# A nanobody against a Sphaerotilaceae cupin domain-containing protein

An arginine in a loop of the target, a cupin domain-containing protein from Sphaerotilaceae, is the most distinctive residue of this site. The starting nanobody meets it with salt bridges, aromatic packing and a backbone hydrogen bond.

Target sequence, possibly one domain of the protein: MALPHARSGEVVDVQPLGARLASGKTAALFKSEDLELMRLVLPAGKALPPHRVPGEITIQCIEGALEVGVEDGSHVLRAGQLLYLRGGVTHGVRALQDCSALVTIALRKQPS

Starting nanobody: EVQLVESGGGLVQAGGSLRLSCVASGIFDSDTIMAWYRQPPGNERDWVATIFYDLPDYADSVKGRFTVSRDNAKNTLYLQMNSLEPEDTATYYCWDLVNLIWGQGTLVTVSS

The two are predicted to dock like this:
Amino acid sequence: MALPHARSGEVVDVQPLGARLASGKTAALFKSEDLELMRLVLPAGKALPPHRVPGEITIQCIEGALEVGVEDGSHVLRAGQLLYLRGGVTHGVRALQDCSALVTIALRKQPS
Amino acid sequence: EVQLVESGGGLVQAGGSLRLSCVASGIFDSDTIMAWYRQPPGNERDWVATIFYDLPDYADSVKGRFTVSRDNAKNTLYLQMNSLEPEDTATYYCWDLVNLIWGQGTLVTVSS
């Protein structure tokens, strides 16, 4: 069963999970026609294998550390750091430490 | 605990079609990002397709030939594979972002 999604105007707490990180799970925080915001939770050593989505994304590390791999290299994100990827960029994510990250995903592809 | 079970693999002639299924044993949620990967003999797993909500995307090598879809009422992810080529020979795995789990795989062999 999915977690309840935030409604328009509802405040969502995205602070570090802290002690709750070990029991945390990846879940959508809200989803609208155009956007999804999710909290990604990865234990150290776990990874999202390479994939892509059509929309633009941002990945913001909230706690711990993670590595985002793209075709031309990789980037380590730590708390407070954010990476933007345009739609269609193949990427993977690997947790360097137990981490959580805020991921925003555009759901509608703009006409080119 | 969610488990994923792939089926539908087998031996098929080049030019043929197969439909793979991935049945989830837990709660199947439309907010889940799910994907198909494949592992050719002696090689690493390669991304094939992702379905995010209703937004599919595909690796260039399968675009136009493969279609990913899902049926939330049956807790099932599908991969329709048309115009199969010998290079499509691989073990096909489904993957669930939320639970960080893989299925056990189903073998597809495409003969000339």

Numbering is sequential along each chain and follows no antibody scheme. The arginine is target Arg52, paired with binder Asp57 and Asp60. Elsewhere, CDR1 meets the target's N-terminus, CDR2 covers target Ile105 and Leu107, and CDR3 lies against target Leu48 and Pro49.

Each mutant is made from the baseline, the best design so far, and compared with it. All structures and outcomes here are computed predictions, with no experiment behind them.

## Contacts across the CDR loops

D31N removes the charge from binder Asp31, a CDR1 residue that hydrogen-bonds to target His5. Predicted binding is about the same, and the baseline stands. Asn31 only grazes target His5 and Lys31, so the original bond probably contributes little.

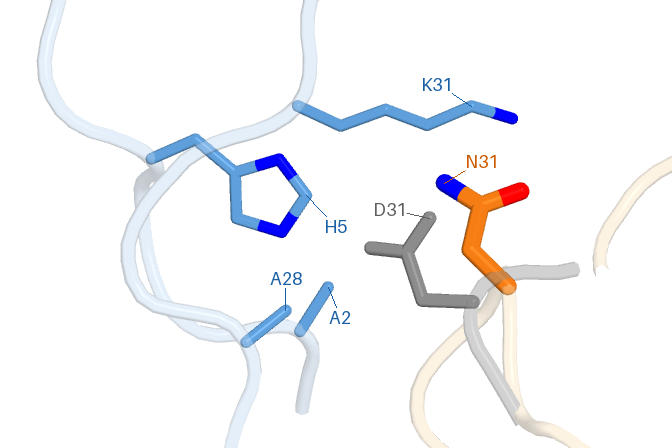
D31N, with the old side chain in gray, the new one in orange, and target Ala2, His5, Ala28 and Lys31 in blue. Only one of the repeated predictions is pictured each time, with dashes for its possible hydrogen bonds; some don't hold up in repeat predictions, and the text doesn't count them.

V98I enlarges Val98 in CDR3, which just reaches target Thr26. The substitution is predicted to be harmless but is not kept. Ile98 rests more fully against Thr26, apparently adding too little to matter.

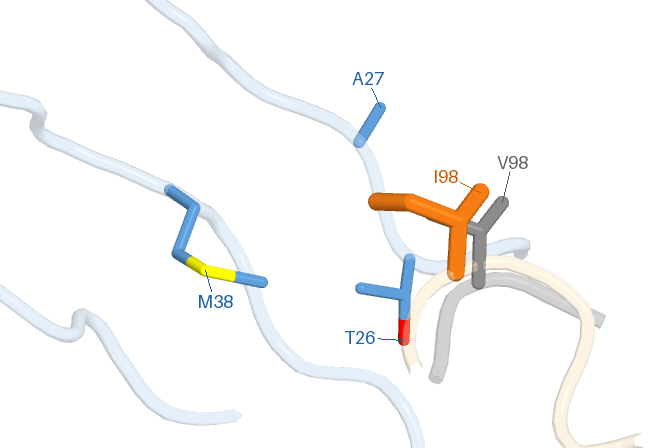
V98I beside target Thr26, Ala27 and Met38.

F52V/P56T alters CDR2, where Phe52 lies against target Glu36, Ile105 and Leu107, and Pro56 skims target Pro54. Predicted binding is much stronger, and this mutant becomes the baseline. Both new side chains touch the target only lightly, but binder Leu55 and Asp57 now pack against target Pro54. Removing the bulky ring or the rigid proline may let the loop settle, though neither substitution can be credited alone.

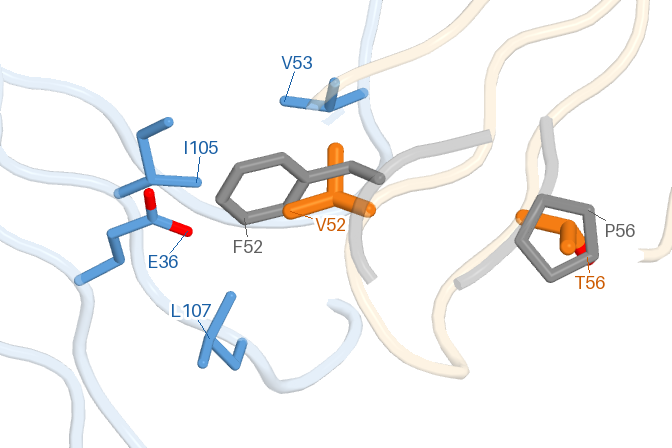
F52V/P56T with target Glu36, Val53, Ile105 and Leu107.

V98I returns on this baseline, in which binder Val98 already sits against target Thr26. Predicted binding hardly changes, and valine stays. The isoleucine also reaches target Met38, with no evident benefit.

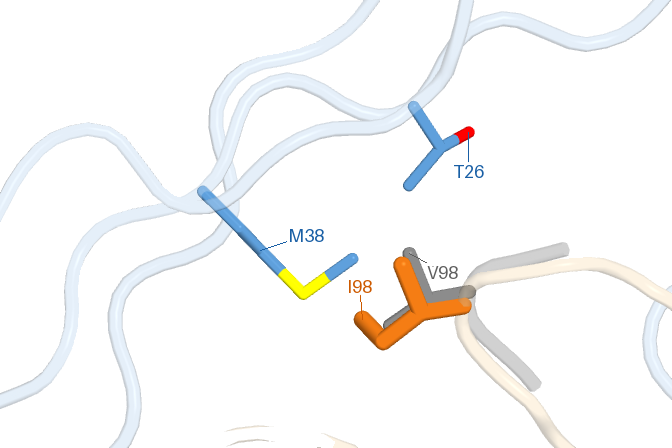
V98I near target Thr26 and Met38.

## CDR1 and CDR2 along the arginine loop and its surroundings

D31M/T50S changes both loops. Binder Asp31 has a hydrogen bond to target His5 and a salt bridge to target Lys31, while binder Thr50 bonds to the backbone of target Arg52 and contacts target Val53. The pair is expected to hurt badly and is dropped. Met31 finds no lasting contact, and Ser50 keeps the backbone bond but loses Val53. The missing charge, the missing methyl group or both could be responsible.

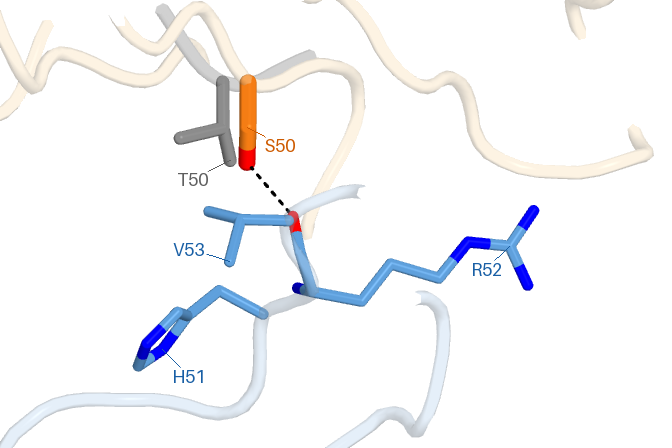
T50S with target His51, Arg52 and Val53.

I33L reshapes Ile33 in CDR1, which brushes target Met38 and Ile105. It is predicted to be helpful and joins the baseline. Leu33 lightly touches target His51 and Val53 instead, while binder Asp57 regains packing with target Arg52, and binder Leu97 with target Met38. Moving the side chain's branch point may improve the fit of these other residues.

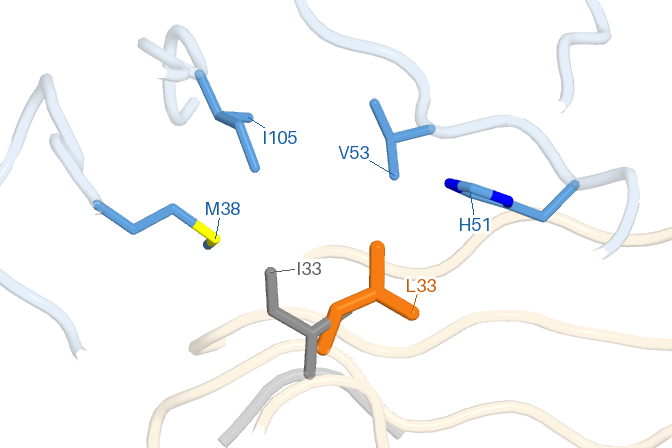
I33L among target Met38, His51, Val53 and Ile105.

Y53S removes the ring of Tyr53 in CDR2, which leans on target Leu107. Predicted binding is stronger, so the serine is carried forward. Ser53 makes only glancing contact with target Lys31 and Glu36, but binder Asp31 recovers a hydrogen bond to target His5 and binder Thr32 meets target Ala27. The smaller residue may leave room for CDR1 to approach.

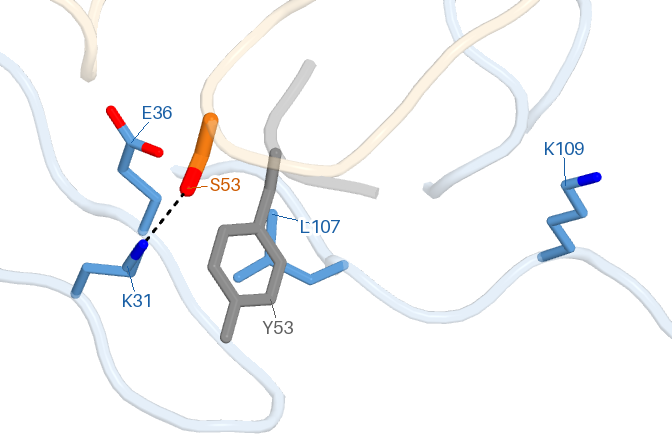
Y53S with target Lys31, Glu36, Leu107 and Lys109.

L55A trims Leu55, a CDR2 residue in contact with target Pro54 and Leu107. It is expected neither to help nor to hurt, and leucine remains. Ala55 keeps both partners and binder Ser53 picks up Leu107, suggesting that a long side chain is dispensable here.

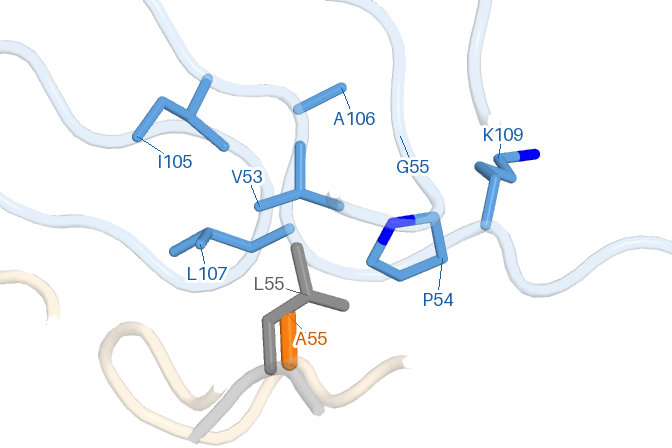
L55A near target Val53, Pro54, Ile105 and Leu107.

D57W replaces Asp57 in CDR2, which forms a salt bridge with target Arg52 and lies along target Arg52, Val53 and Pro54. Predicted binding is much weaker, and the baseline is retained. Trp57 still touches Val53 and Pro54 but loses the arginine entirely. A large neutral ring probably cannot make up for the charge pair.

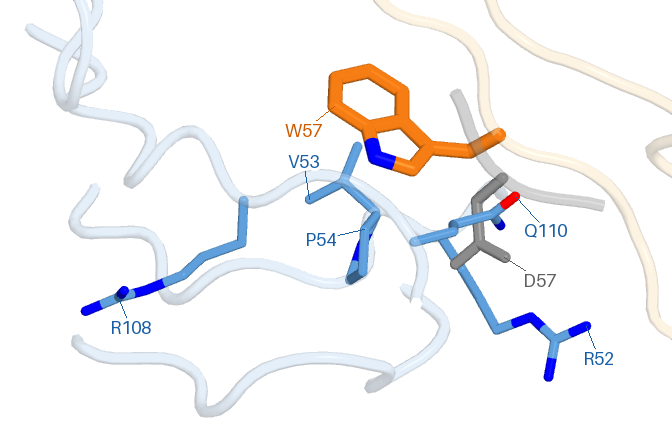
D57W facing target Arg52, Val53 and Pro54.

L33E puts a carboxylate in place of binder Leu33, which by now packs against target His51. It is predicted to be harmful and is discarded. Glu33 adds a hydrogen bond to His51, but binder Thr50 loses its bond to the target Arg52 backbone, and binder Trp95 loses target Leu48. Taking a charge out of water and disturbing these contacts likely costs more than the new bond returns.

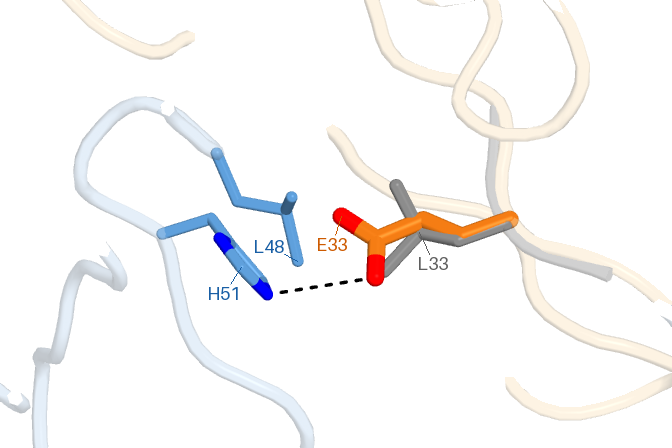
L33E beside target Leu48 and His51.

L55M gives a more flexible chain to binder Leu55, still resting on target Pro54 and Leu107. Predicted binding is essentially unchanged, as is the baseline. Met55 holds those contacts and adds target Val53. Together with the alanine mutant, this points to a position tolerant of size and shape.

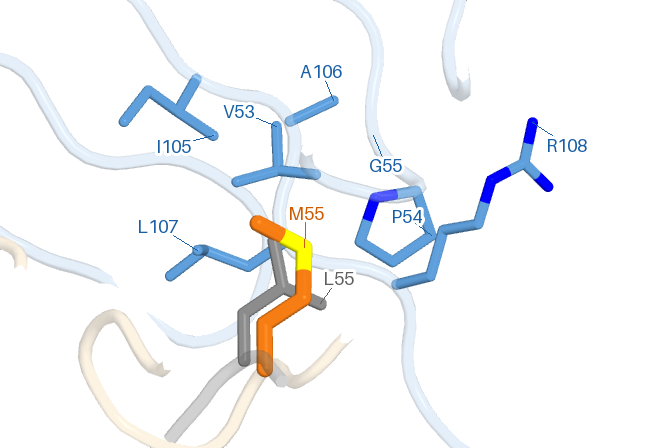
L55M with target Val53, Pro54, Leu107 and Arg108.

V52I lengthens binder Val52, currently against target Ile105. The substitution is predicted to be neutral and is not adopted. Ile52 sits loosely near target Glu36, Val53 and Ile105. Binder Thr32 and Leu97 gain contact with target Met38, while binder Asp31 approaches the like-charged Glu36, so small effects may cancel.

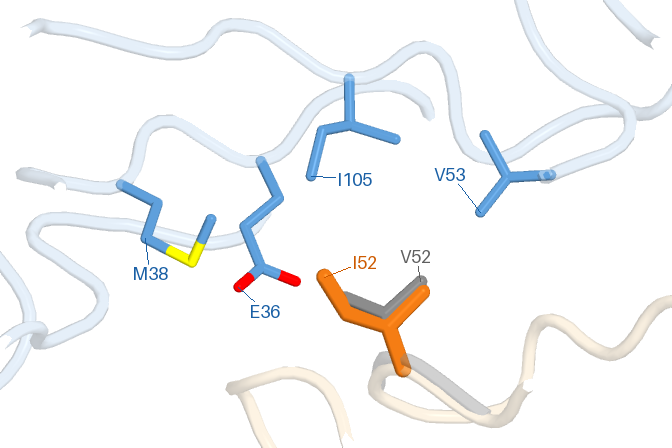
V52I among target Glu36, Met38, Val53 and Ile105.

## CDR3 on the target's strands, and the CDR1 edge

L100N makes a CDR3 position polar where Leu100 contacts target Leu42, Pro43 and Lys46. It is expected to help and enters the baseline. Asn100 hydrogen-bonds to the backbone of target Ala47 and packs against target Leu48, so a short amide seems well matched to this strand. In CDR1, Asp29 also takes over target His5 and Lys31 from binder Asp31.

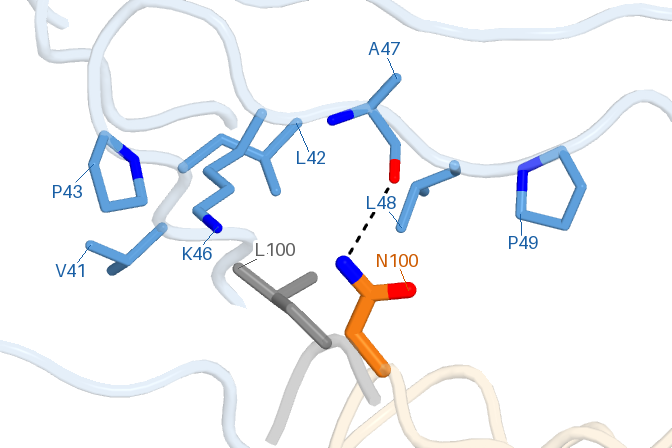
L100N with target Leu42, Pro43, Lys46, Ala47 and Leu48.

N100W exchanges that asparagine, with its hold on target Ala47 and Leu48, for an indole. It is predicted to be very harmful, and Asn100 stays. Trp100 bonds to the backbone of target Val41 and lies on target Val41, Leu42 and Pro43, while the CDR1 aspartates swap roles again. The new patch appears to be a poor replacement for the old one.

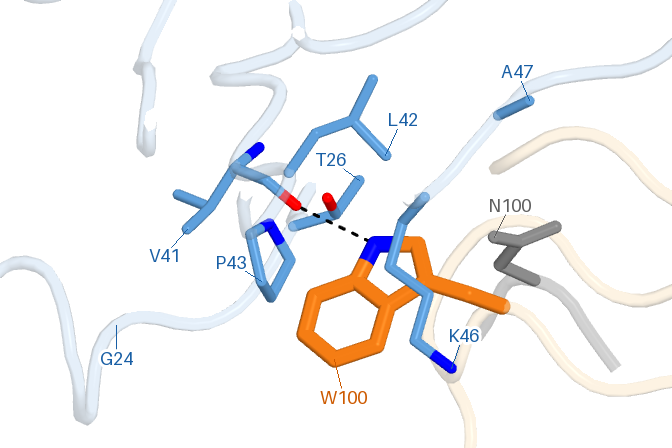
N100W near target Val41, Leu42, Pro43 and Ala47.

T32I/N100S changes binder Thr32, in faint contact with target Lys31 and Glu36, along with the asparagine bonded to target Ala47. Predicted binding is far weaker, and neither is kept. Ile32 packs against target Ala28 and Met38. Ser100 makes a backbone hydrogen bond with target Lys46 but gives up Ala47 and Leu48, and binder Trp95 loses target His51. Losing the Ala47 bond would fit the tryptophan result, although T32I may share the blame.

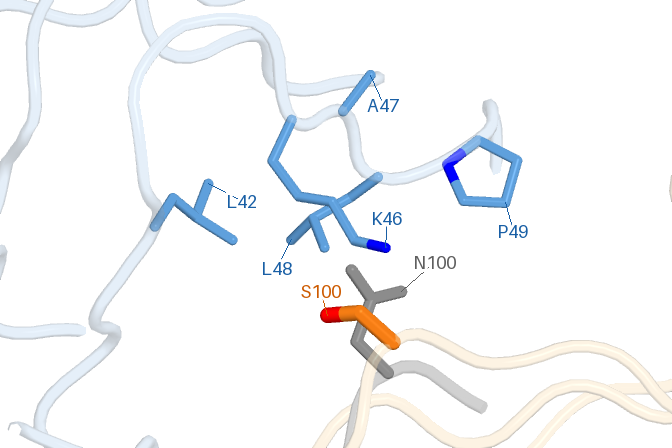
N100S with target Lys46, Ala47 and Leu48.

V98L places leucine at binder Val98, next to target Thr26. Predicted binding stays level, so the baseline keeps valine. Leu98 extends to target Ala27, but as with isoleucine, the added contact seems to count for little.

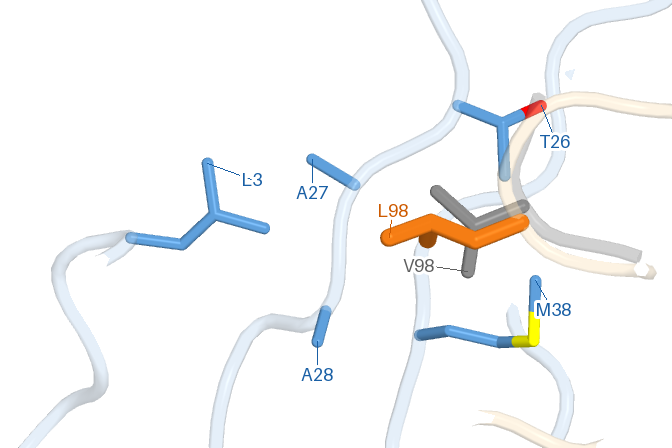
V98L beside target Thr26, Ala27, Ala28 and Met38.

W95Y changes the ring of Trp95 in CDR3, which spans target Leu48, Pro49 and His51. It is expected to hurt greatly and is set aside. Tyr95 retains only Pro49, and other contacts go too: binder Leu33 with target His51, binder Leu97 with target Met38, and binder Asn100's bond to target Ala47. The broad indole probably both covers this surface and positions the residues around it.

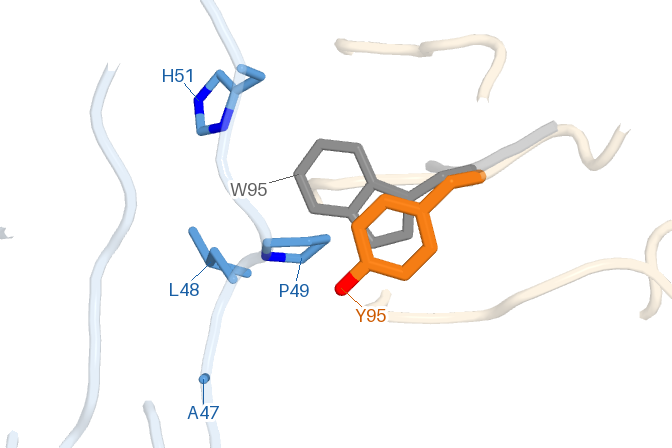
W95Y facing target Ala47, Leu48, Pro49 and His51.

S30P stiffens CDR1 at Ser30, whose backbone hydrogen-bonds to target Lys31. It is predicted to be harmless, with no gain to carry forward. Pro30 has no stable target contact, and the salt bridge to Lys31 passes from binder Asp29 to binder Asp31, which may compensate.

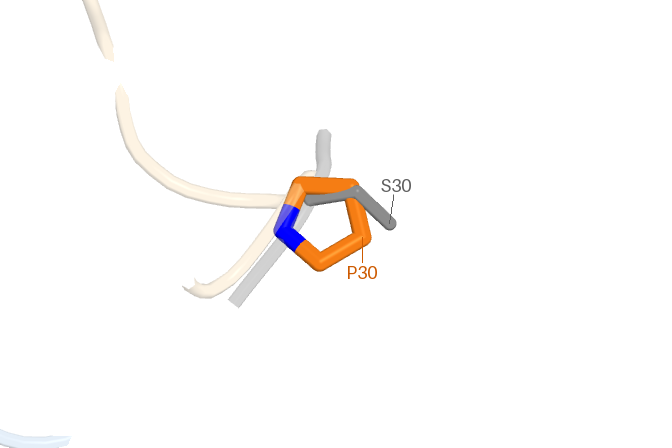
S30P, with no target residue close enough to be drawn.

## The interface as a whole

The best design carries I33L/F52V/Y53S/P56T/L100N. Its predicted binding is much stronger than that of the starting nanobody, and its interface is modelled with confidence.

Final nanobody: EVQLVESGGGLVQAGGSLRLSCVASGIFDSDTLMAWYRQPPGNERDWVATIVSDLTDYADSVKGRFTVSRDNAKNTLYLQMNSLEPEDTATYYCWDLVNNIWGQGTLVTVSS

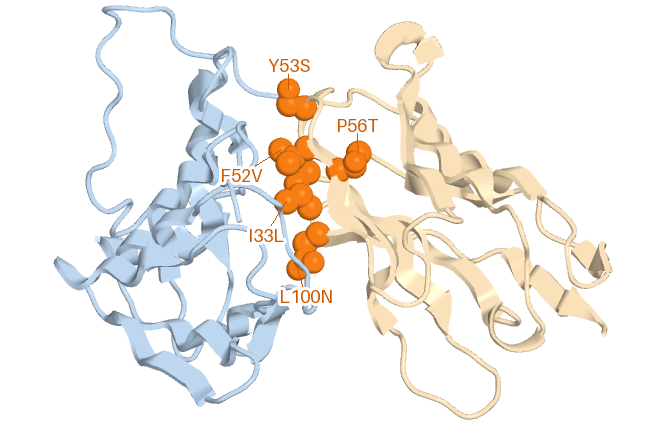
The final complex, with the target in pale blue, the binder in pale orange and the side chains that differ from the start as orange spheres.

The predictions favor a binder that grips the target from Ala47 to Pro54. On the binder, that means tryptophan at 95 across target Leu48, Pro49 and His51, aspartate at 57 to pair with target Arg52, asparagine at 100 for the target Ala47 backbone, and an uncharged leucine at 33 beside target His51. Framework residues Tyr37, Trp47, Asp60 and Trp102 also line this stretch, but no mutant tests them.

In CDR2, the predictions favor serine over tyrosine at 53, and an aliphatic residue at 52 together with threonine at 56. Binder positions 30, 55 and 98 tolerate the substitutions tried without gaining from them. The changes to avoid are tryptophan at 57 or 100, a negative charge at 33, a smaller ring at 95, and the pairs D31M/T50S and T32I/N100S. New packing or a new hydrogen bond is not expected to help when it displaces the central contacts.